# Stepwise changes to a minibinder against an ECF sigma factor

The target was an RNA polymerase sigma-70 factor of the ECF subfamily from Reichenbachiella.

Target sequence: MSHTLDQNHLDQNFKVLYFEYYATAQRTAMYVLKQADAAEDVAQNVFLKLWDKRDQLDQLNNPKAYIIQMARNGALDVIKKVAHLSEEHIPLVFEEEFADESVENEEMRQAIEKAVAELSPKCRLVFSLSRFEGLSNSEIAEHLDVSIRTVETQISNALKSFRTDLRHYFVEFLGWVIFVASQSIS

Starting binder sequence: PPPFLNPDGSPSYPGRFWARVFGPKVAVILARAARGEDPIDDMRALLRAQGFTPDEIDELLEEAARRR

Predicted structure:
């Protein structure tokens, strides 16, 4: 029943999703994995699968959520297959401006990156979707097919881990909030 | 001086991290403090909501006060 003009329309639908969401797939895989090459492979595989289903792409109610789920699943499959990971440091995928920062700020940045990298893959994904992608707990629960209680627990675990690993900087942050609050009173 | 800002006033990477973790609730704390409210109770509530125990919260806030 399909005809030649439908083929051009289907190809264009795929291209729109590719340009809109390729970076999303790559970032999601990076939040799970700590290896850029593997995350790129996951993102490419996500879009190979979307190409195979390109006649169904206009039926997606939430393409971003679907792509996040595919990227997470692909990345978790890589972890299952690669029992001995050689990756030791996660590249920054977050917004960052580093120019003119002090040595102390650089040390803090490195400590934060290490602490995030040391979270378990599922915990790191949930935390990153919440804090860096701005998804609500209910959106994360729906997209990852987990309970909202699971999402809340993973975020809490991440913050408790940061309390241990980043205690010095966390205490400094609290002190800074108290200081700024005292200035506002006057 | 705030250690969480770049010289041009934009948030540094550490500042962006903590602002994403606590920022909306921090803004509420600062607004209430500007009206004369004690920020400590609000900070305890923030930490309780994140799953910290009362003993952990006491320890963190005591250490933060010593570092001022």
């Amino acid at each position: 029943m399909s005809h030649t003009l439908d083929q051009n329309h289907l190809d264009q639908n795929f291209k729109v999703l590719y340009f809109e969401y390729y970076a999303t797939a790559q970032r999601t895989a990076m939040y799970v994995l700590k290896q850029a090459d593997a995350a790129e492979d996951v993102a490419q595989n996500v879009f190979l699968k979307l190409w195979d289903k390109r006649d169904q792409l206009d039926q997606l109610n939430n393409p971003k959520a679907y792509i996040i789920q595919m990227a997470r699943n692909g990345a978790l499959d890589v972890i299952k297959k690669v029992a001995h990971l050689s990756e030791e440091h996660i590249p920054l995928v977050f917004e960052e401006e580093f120019a003119d920062e002090s040595v102390e700020n650089e040390e803090m940045r490195q400590a934060i990156e290490k602490a995030v990298a040391e979270l378990s893959p599922k915990c790191r994904l949930v935390f990153s979707l919440s804090r860096f992608e701005g998804l609500s707990n209910s959106e994360i629960a729906e997209h990852l097919d987990v309970s909202i209680r699971t999402v809340e627990t993973q975020i809490s675990n991440a913050l408790k881990s940061f309390r241990t690993d980043l205690r010095h900087y966390f205490v400094e942050f609290l002190g800074w909030v108290i200081f700024v609050a005292s200035q506002s009173i006057s | 001086p705030p250690p969480f800002l770049n010289p041009d006033g934009s948030p540094s990477y550490p500042g962006r991290f903590w602002a994403r973790v606590f920022g909306p609730k921090v803004a509420v704390i600062l607004a209430r403090a500007a009206r004369g409210e004690d920020p400590i109770d609000d900070m305890r509530a923030l930490l309780r909501a994140q799953g910290f125990t009362p003993d952990e919260i006491d320890e963190l806030l005591e250490e933060a006060a010593r570092r001022r």

All structures and effects described here were computed by a prediction model rather than measured, and real binding may differ.

## Step 1: P14A, I40V and Q50N

Binder P14, in helix 1, lay against target M108. In helix 3, I40 contacted target I178, while Q50 contacted target L159 and formed a backbone hydrogen bond with S156. Predicted binding improved with P14A, I40V and Q50N, and this design replaced the starting binder as the incumbent.

A14 kept M108, V40 only grazed I178, and N50 kept L159 but lost the hydrogen bond. Elsewhere, binder Y13 gained a hydrogen bond to target E113, and binder F17 reached target V116. Removing a proline may have let helix 1 settle better, but no single change could be credited.

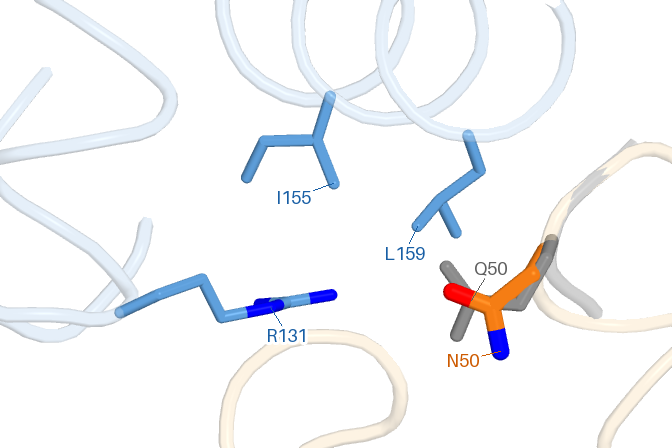
Q50N near target R131, I155 and L159, with the old side chain in gray, the new one in orange and target residues in blue. These views use one predicted model apiece and draw its polar contacts as dashes; the discussion ignores those that don't recur across predictions.

## Step 2: A33R, E37K and L60R

Binder A33, in helix 2, rested on target A181, loop residue E37 grazed target I185, and L60, in helix 4, contacted target F170. When the binder was modified through A33R, E37K and L60R, its predicted affinity fell, and the changes were discarded.

The model could not place this binder reliably. Long, charged side chains probably suited the nonpolar surfaces at A181 and F170 poorly, although their individual effects were not separated.

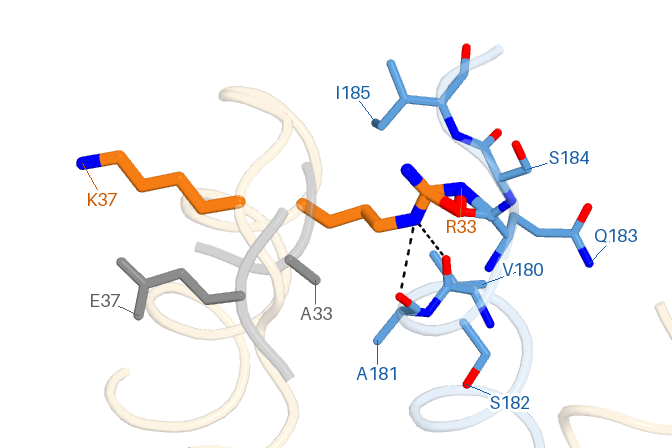
A33R and E37K beside target residues V180 to I185.

## Step 3: L47R

Binder L47, in helix 3, made only marginal contact with target F170 and L174. L47R was expected to weaken the complex and was not kept.

No dependable binding arrangement emerged. Arginine would bring a charge to a hydrophobic patch or to the binder's own interior, and either could explain why such a lightly engaged position mattered.

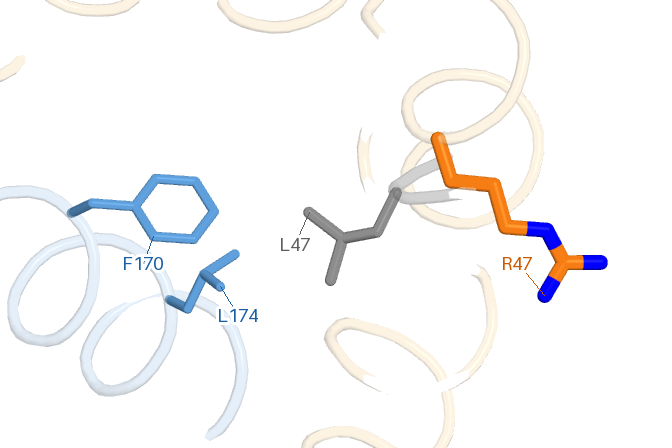
L47R with target F170 and L174.

## Step 4: M43L

Binder M43, in helix 3, sat against target L174 and V177. Carrying M43L, the modelled complex appeared about as stable as that of the incumbent, so methionine stayed.

L43 contacted V177 and I178, and binder E59 gained a salt bridge to target R167. One medium-sized hydrophobic residue apparently served as well as the other along this nonpolar helix face.

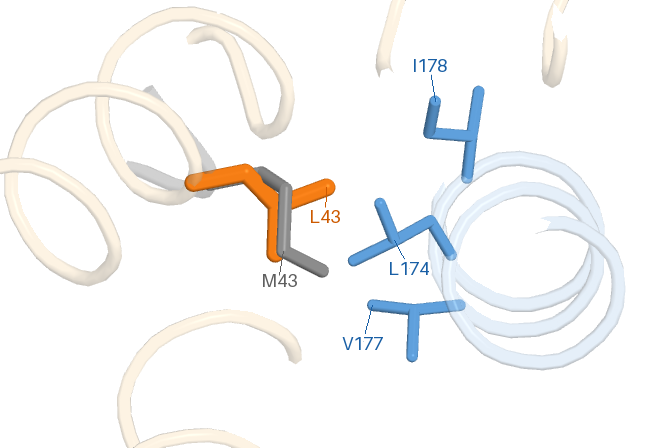
M43L with target L174, V177 and I178.

## Step 5: A19V, R20P and E56P

In binder helix 1, A19 brushed target F173, and R20 lay against target F94 and F132. E56, in helix 4, formed a salt bridge with target R163. With A19V, R20P and E56P, the binder was expected to bind less tightly, and the incumbent stood.

The position of the binder became uncertain. Proline lacks the backbone NH needed for helical hydrogen bonding, so the new prolines may have distorted their helices, and E56P also removed the charge that paired with R163. The cost could not be assigned to any one change.

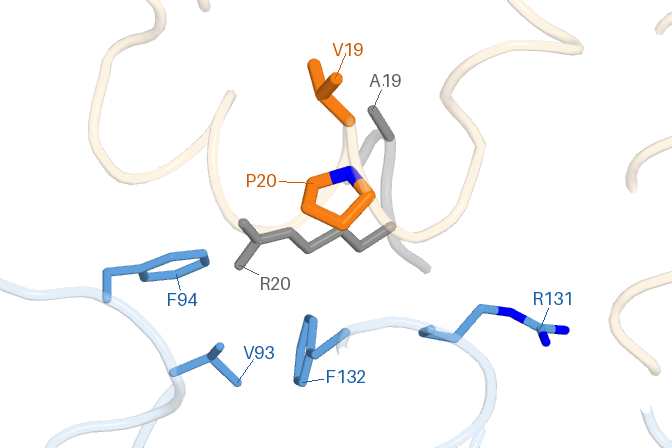
R20P and A19V with target V93, F94, R131 and F132.

## Step 6: L46F

Binder L46, in helix 3, had no consistent contact with the target. With L46F, the design ranked far above the incumbent as a predicted binder and took its place.

F46 reached target F170 and F173. Helix 1 contacts also shifted: binder Y13 exchanged its hydrogen bond to target E113 for contacts with F98 and E101, and binder F17 left target V116 and F162 for R109. The larger ring probably filled space that leucine could not, joining an aromatic cluster across the interface.

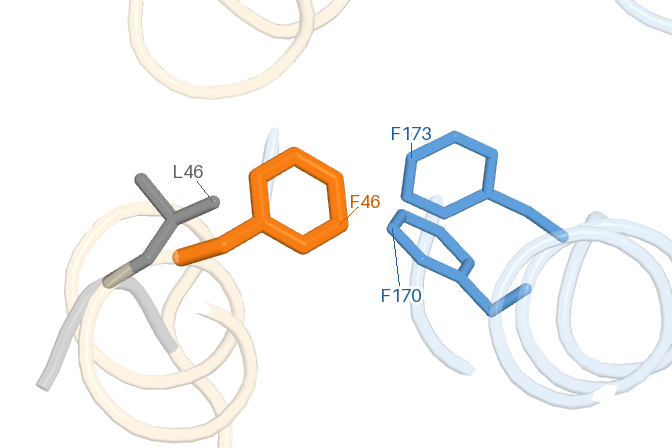
L46F with target F170 and F173.

## Step 7: L5K

Binder L5, in the N-terminal loop, lay against target W176. Predicted binding worsened sharply with L5K, which was rejected.

K5 found no lasting partner on the target. Binder Y13, R16 and F17 rearranged their contacts, and binder W18 lost target Y169. Leucine on the tryptophan ring likely anchored the loop, a role poorly suited to a lysine that prefers solvent.

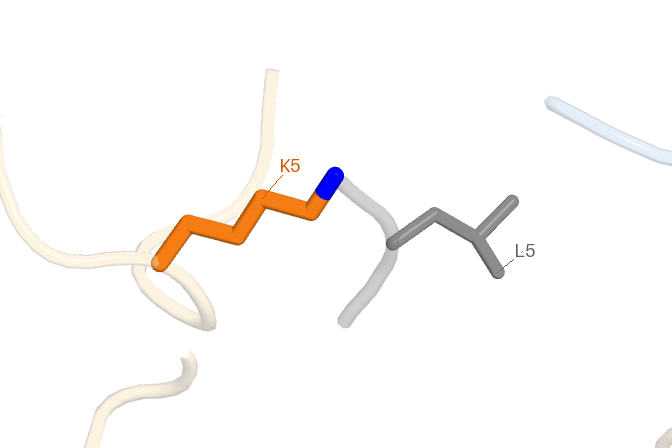
L5K, with the old binder laid onto the new pose and no target residue close enough to be drawn.

## Step 8: A33G

Binder A33, in helix 2, contacted target A181 and formed a backbone hydrogen bond with S184. Modified through A33G, the binder held roughly steady in predicted affinity, and alanine was retained.

G33 only skimmed A181 and I185. Some contacts disappeared elsewhere while others formed, including binder P2 and A14 with target M108. The alanine contact seemed to contribute little, or its loss was offset.

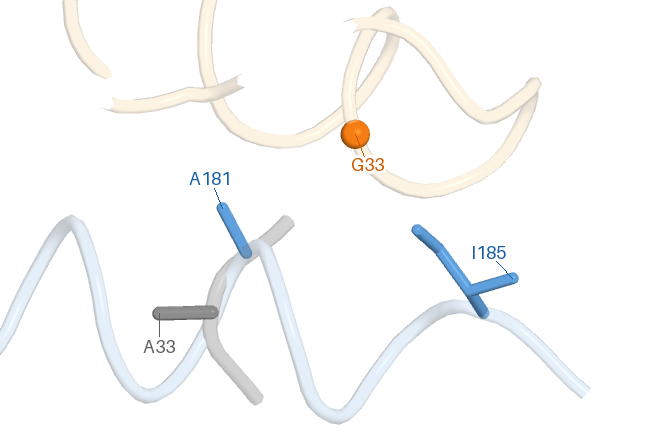
A33G near target A181 and I185, with the old binder laid onto the new pose.

## Step 9: Y13V

Binder Y13, in helix 1, touched target F98 and E101. Y13V was expected to leave the strength of the complex essentially unchanged and was not adopted.

V13 kept only E101. The tyrosine had switched partners between designs, which suggested that its ring had no firm site on the target and was dispensable.

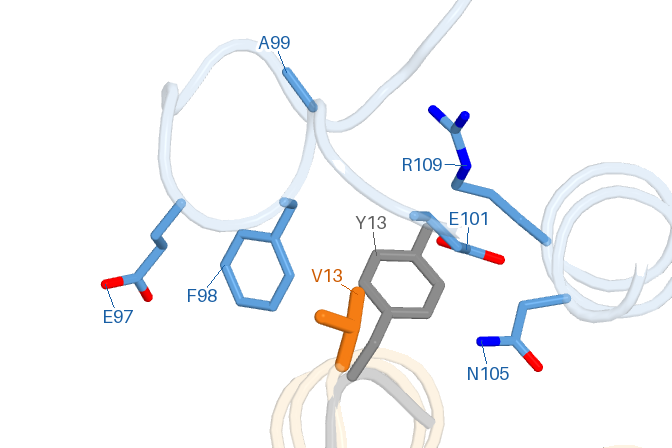
Y13V with nearby target residues, including F98, E101, N105 and R109.

## Step 10: A64G

Binder A64, in helix 4, rested against target L174. The complex carrying A64G appeared about as stable as the incumbent's in the prediction, and the change was set aside.

G64 made only faint contact with target V171, G175 and I178. The alanine methyl group probably supplied little of the interface.

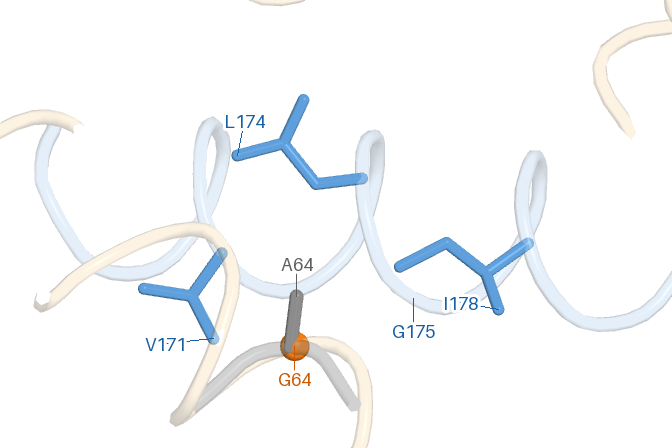
A64G with target V171, L174, G175 and I178.

## Step 11: F17Q, N50S and E63R

Binder F17, in helix 1, contacted target F94, R109 and I112, and N50, in helix 3, touched target F170. E63, in helix 4, formed a salt bridge with target R167 and contacted V171. With F17Q, N50S and E63R, the binder was expected to bind about as tightly, so the incumbent remained.

Q17 kept only F94, S50 kept F170, and R63 placed a positive charge near R167. Binder E59 formed a salt bridge with R167, perhaps compensating. Neither the ring at 17 nor the acid at 63 seemed essential, although opposing effects could have cancelled.

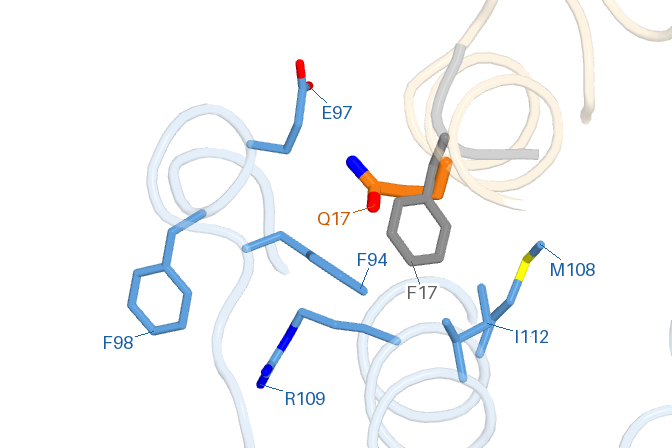
F17Q with nearby target residues, including F94, R109 and I112.

## Step 12: F17L

In the incumbent, binder F17 still lay against target F94, R109 and I112. With F17L, the design ranked higher as a predicted binder and became the new incumbent.

L17 kept R109 and I112 and exchanged F94 for F132. Binder L5 gained a backbone hydrogen bond to target N105, S12 reached the same residue, and A14 contacted target M108, while a few other contacts lapsed. Leucine may have fitted this site better than a bulky ring or a polar glutamine, letting the neighboring loop settle against the target.

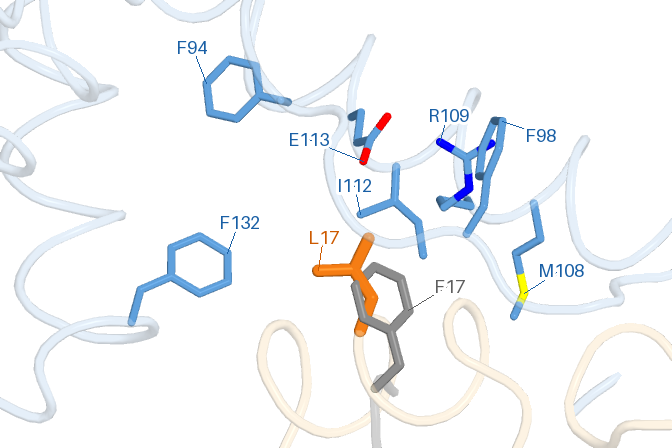
F17L with nearby target residues, including F94, R109, I112 and F132.

## Step 13: P1A

Binder P1, at the tip of the N-terminal loop, touched target W176. Computed binding worsened with P1A, and proline was kept.

A1 instead contacted target E172 and formed a backbone hydrogen bond with E104. Binder P3 lost target E104 and M108, and L5 lost its hydrogen bond to target N105. The proline ring had probably helped hold the loop in register.

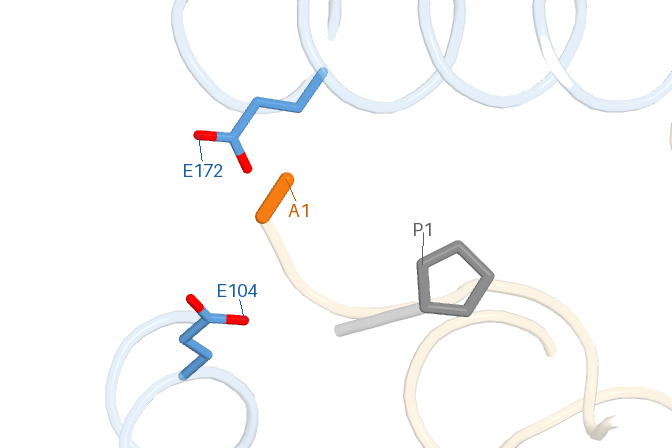
P1A near target E104 and E172, with the old binder laid onto the new pose.

## Step 14: P2R, P3N and W18V

In the binder loop, P2 touched target E104, and P3 touched E104, M108 and Y169. W18, in helix 1, sat among target M108, I112, Y169, F170 and F173. Once the binder was altered through P2R, P3N and W18V, its expected affinity fell, and the set was dropped.

R2 formed a salt bridge with target E172 and hydrogen bonds to N105 and the E104 backbone, while N3 hydrogen-bonded to target W176. V18 kept only F173, and the L5 bond to N105 was lost. The new polar contacts apparently failed to repay the lost tryptophan burial, the lost proline rigidity, or both.

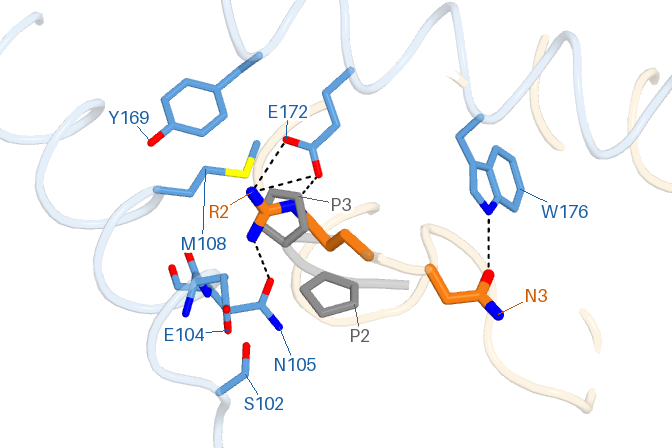
P2R and P3N with nearby target residues, including E104, N105, E172 and W176.

## Step 15: F4V

Binder F4, in the N-terminal loop, contacted target M108, E172, F173 and W176. F4V was predicted to weaken the complex and was not carried forward.

V4 retained only F173 and W176. Binder P3 lost target E104 and M108, and the L5 bond to N105 broke again. Valine was probably too small to span the site and support the loop.

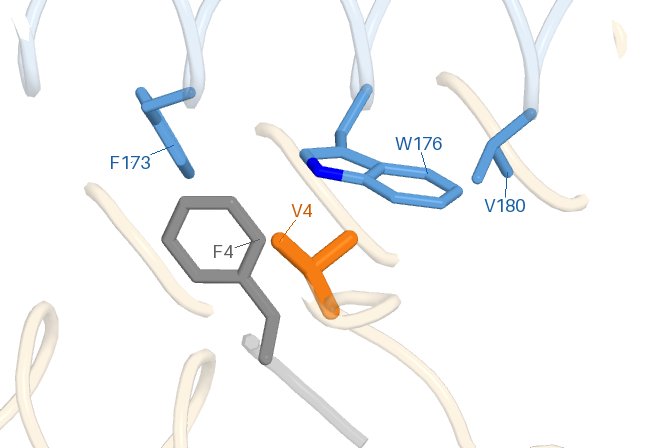
F4V with target F173, W176 and V180, with the old binder laid onto the new pose.

## Step 16: A64V

Binder A64, in helix 4, still contacted target L174. Carrying A64V, the computed complex looked about as stable as the incumbent's, and alanine again stayed.

V64 added target V171. Binder L60 gained target V171 and L174, while N50 lost F170 and L61 lost L174. Since glycine had also been tolerated, this position seemed indifferent among the small residues tried.

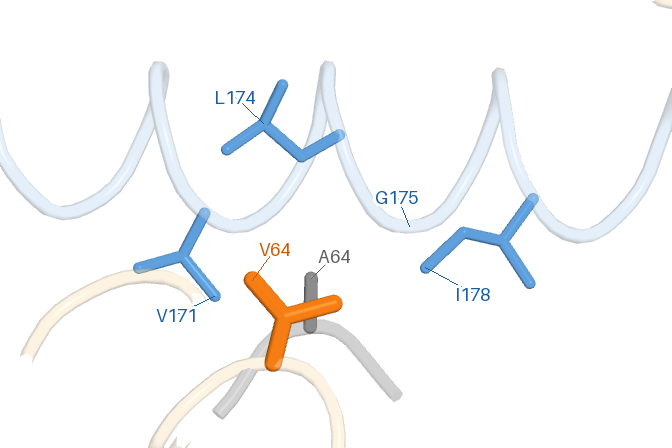
A64V with target V171, L174, G175 and I178.

## The final design

The best design was that of step 12, which carried P14A, F17L, I40V, L46F and Q50N. It ranked far above the starting binder in predicted binding, and its interface was modelled with confidence.

Final binder sequence: PPPFLNPDGSPSYAGRLWARVFGPKVAVILARAARGEDPVDDMRAFLRANGFTPDEIDELLEEAARRR

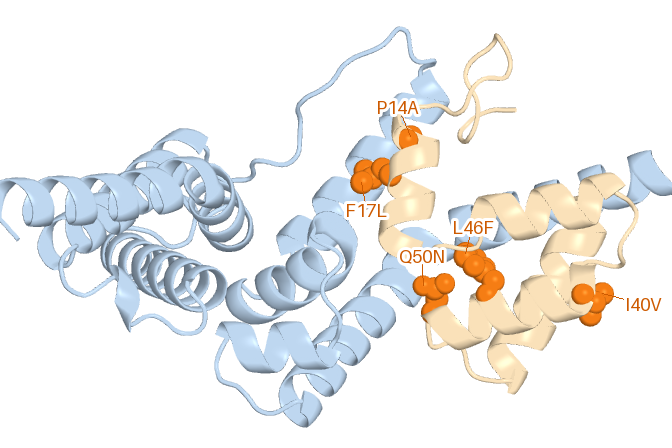
The final complex, with the target in pale blue, the binder in pale orange and the side chains that differ from the start as orange spheres.

## What the predictions favored against this target

The predictions favored hydrophobic coverage of the target helix bearing F170, F173, L174, W176 and V177. The clearest gain came from an aromatic residue at binder position 46, against target F170 and F173. Binder W18 and F22 shared this aromatic surface, although neither was tested alone. Nonpolar side chains at 43 and 47 covered the adjoining face, with methionine or leucine serving at 43.

At target W176 and M108, the predictions preferred a loop with proline at binder position 1, a large ring at 4 and leucine at 5. Leucine was favored over phenylalanine at 17, facing target R109, I112 and F132. Binder E56 and E63 paired with target R163 and R167, but their value was not isolated. Valine at 13, glycine at 33, and glycine or valine at 64 were tolerated.

The predictions disfavored positive charge in place of the leucines at 5 and 47, and a smaller side chain at 4. Combinations that put arginines against nonpolar patches, introduced helical prolines, or traded W18 and loop prolines for new polar contacts also fared worse.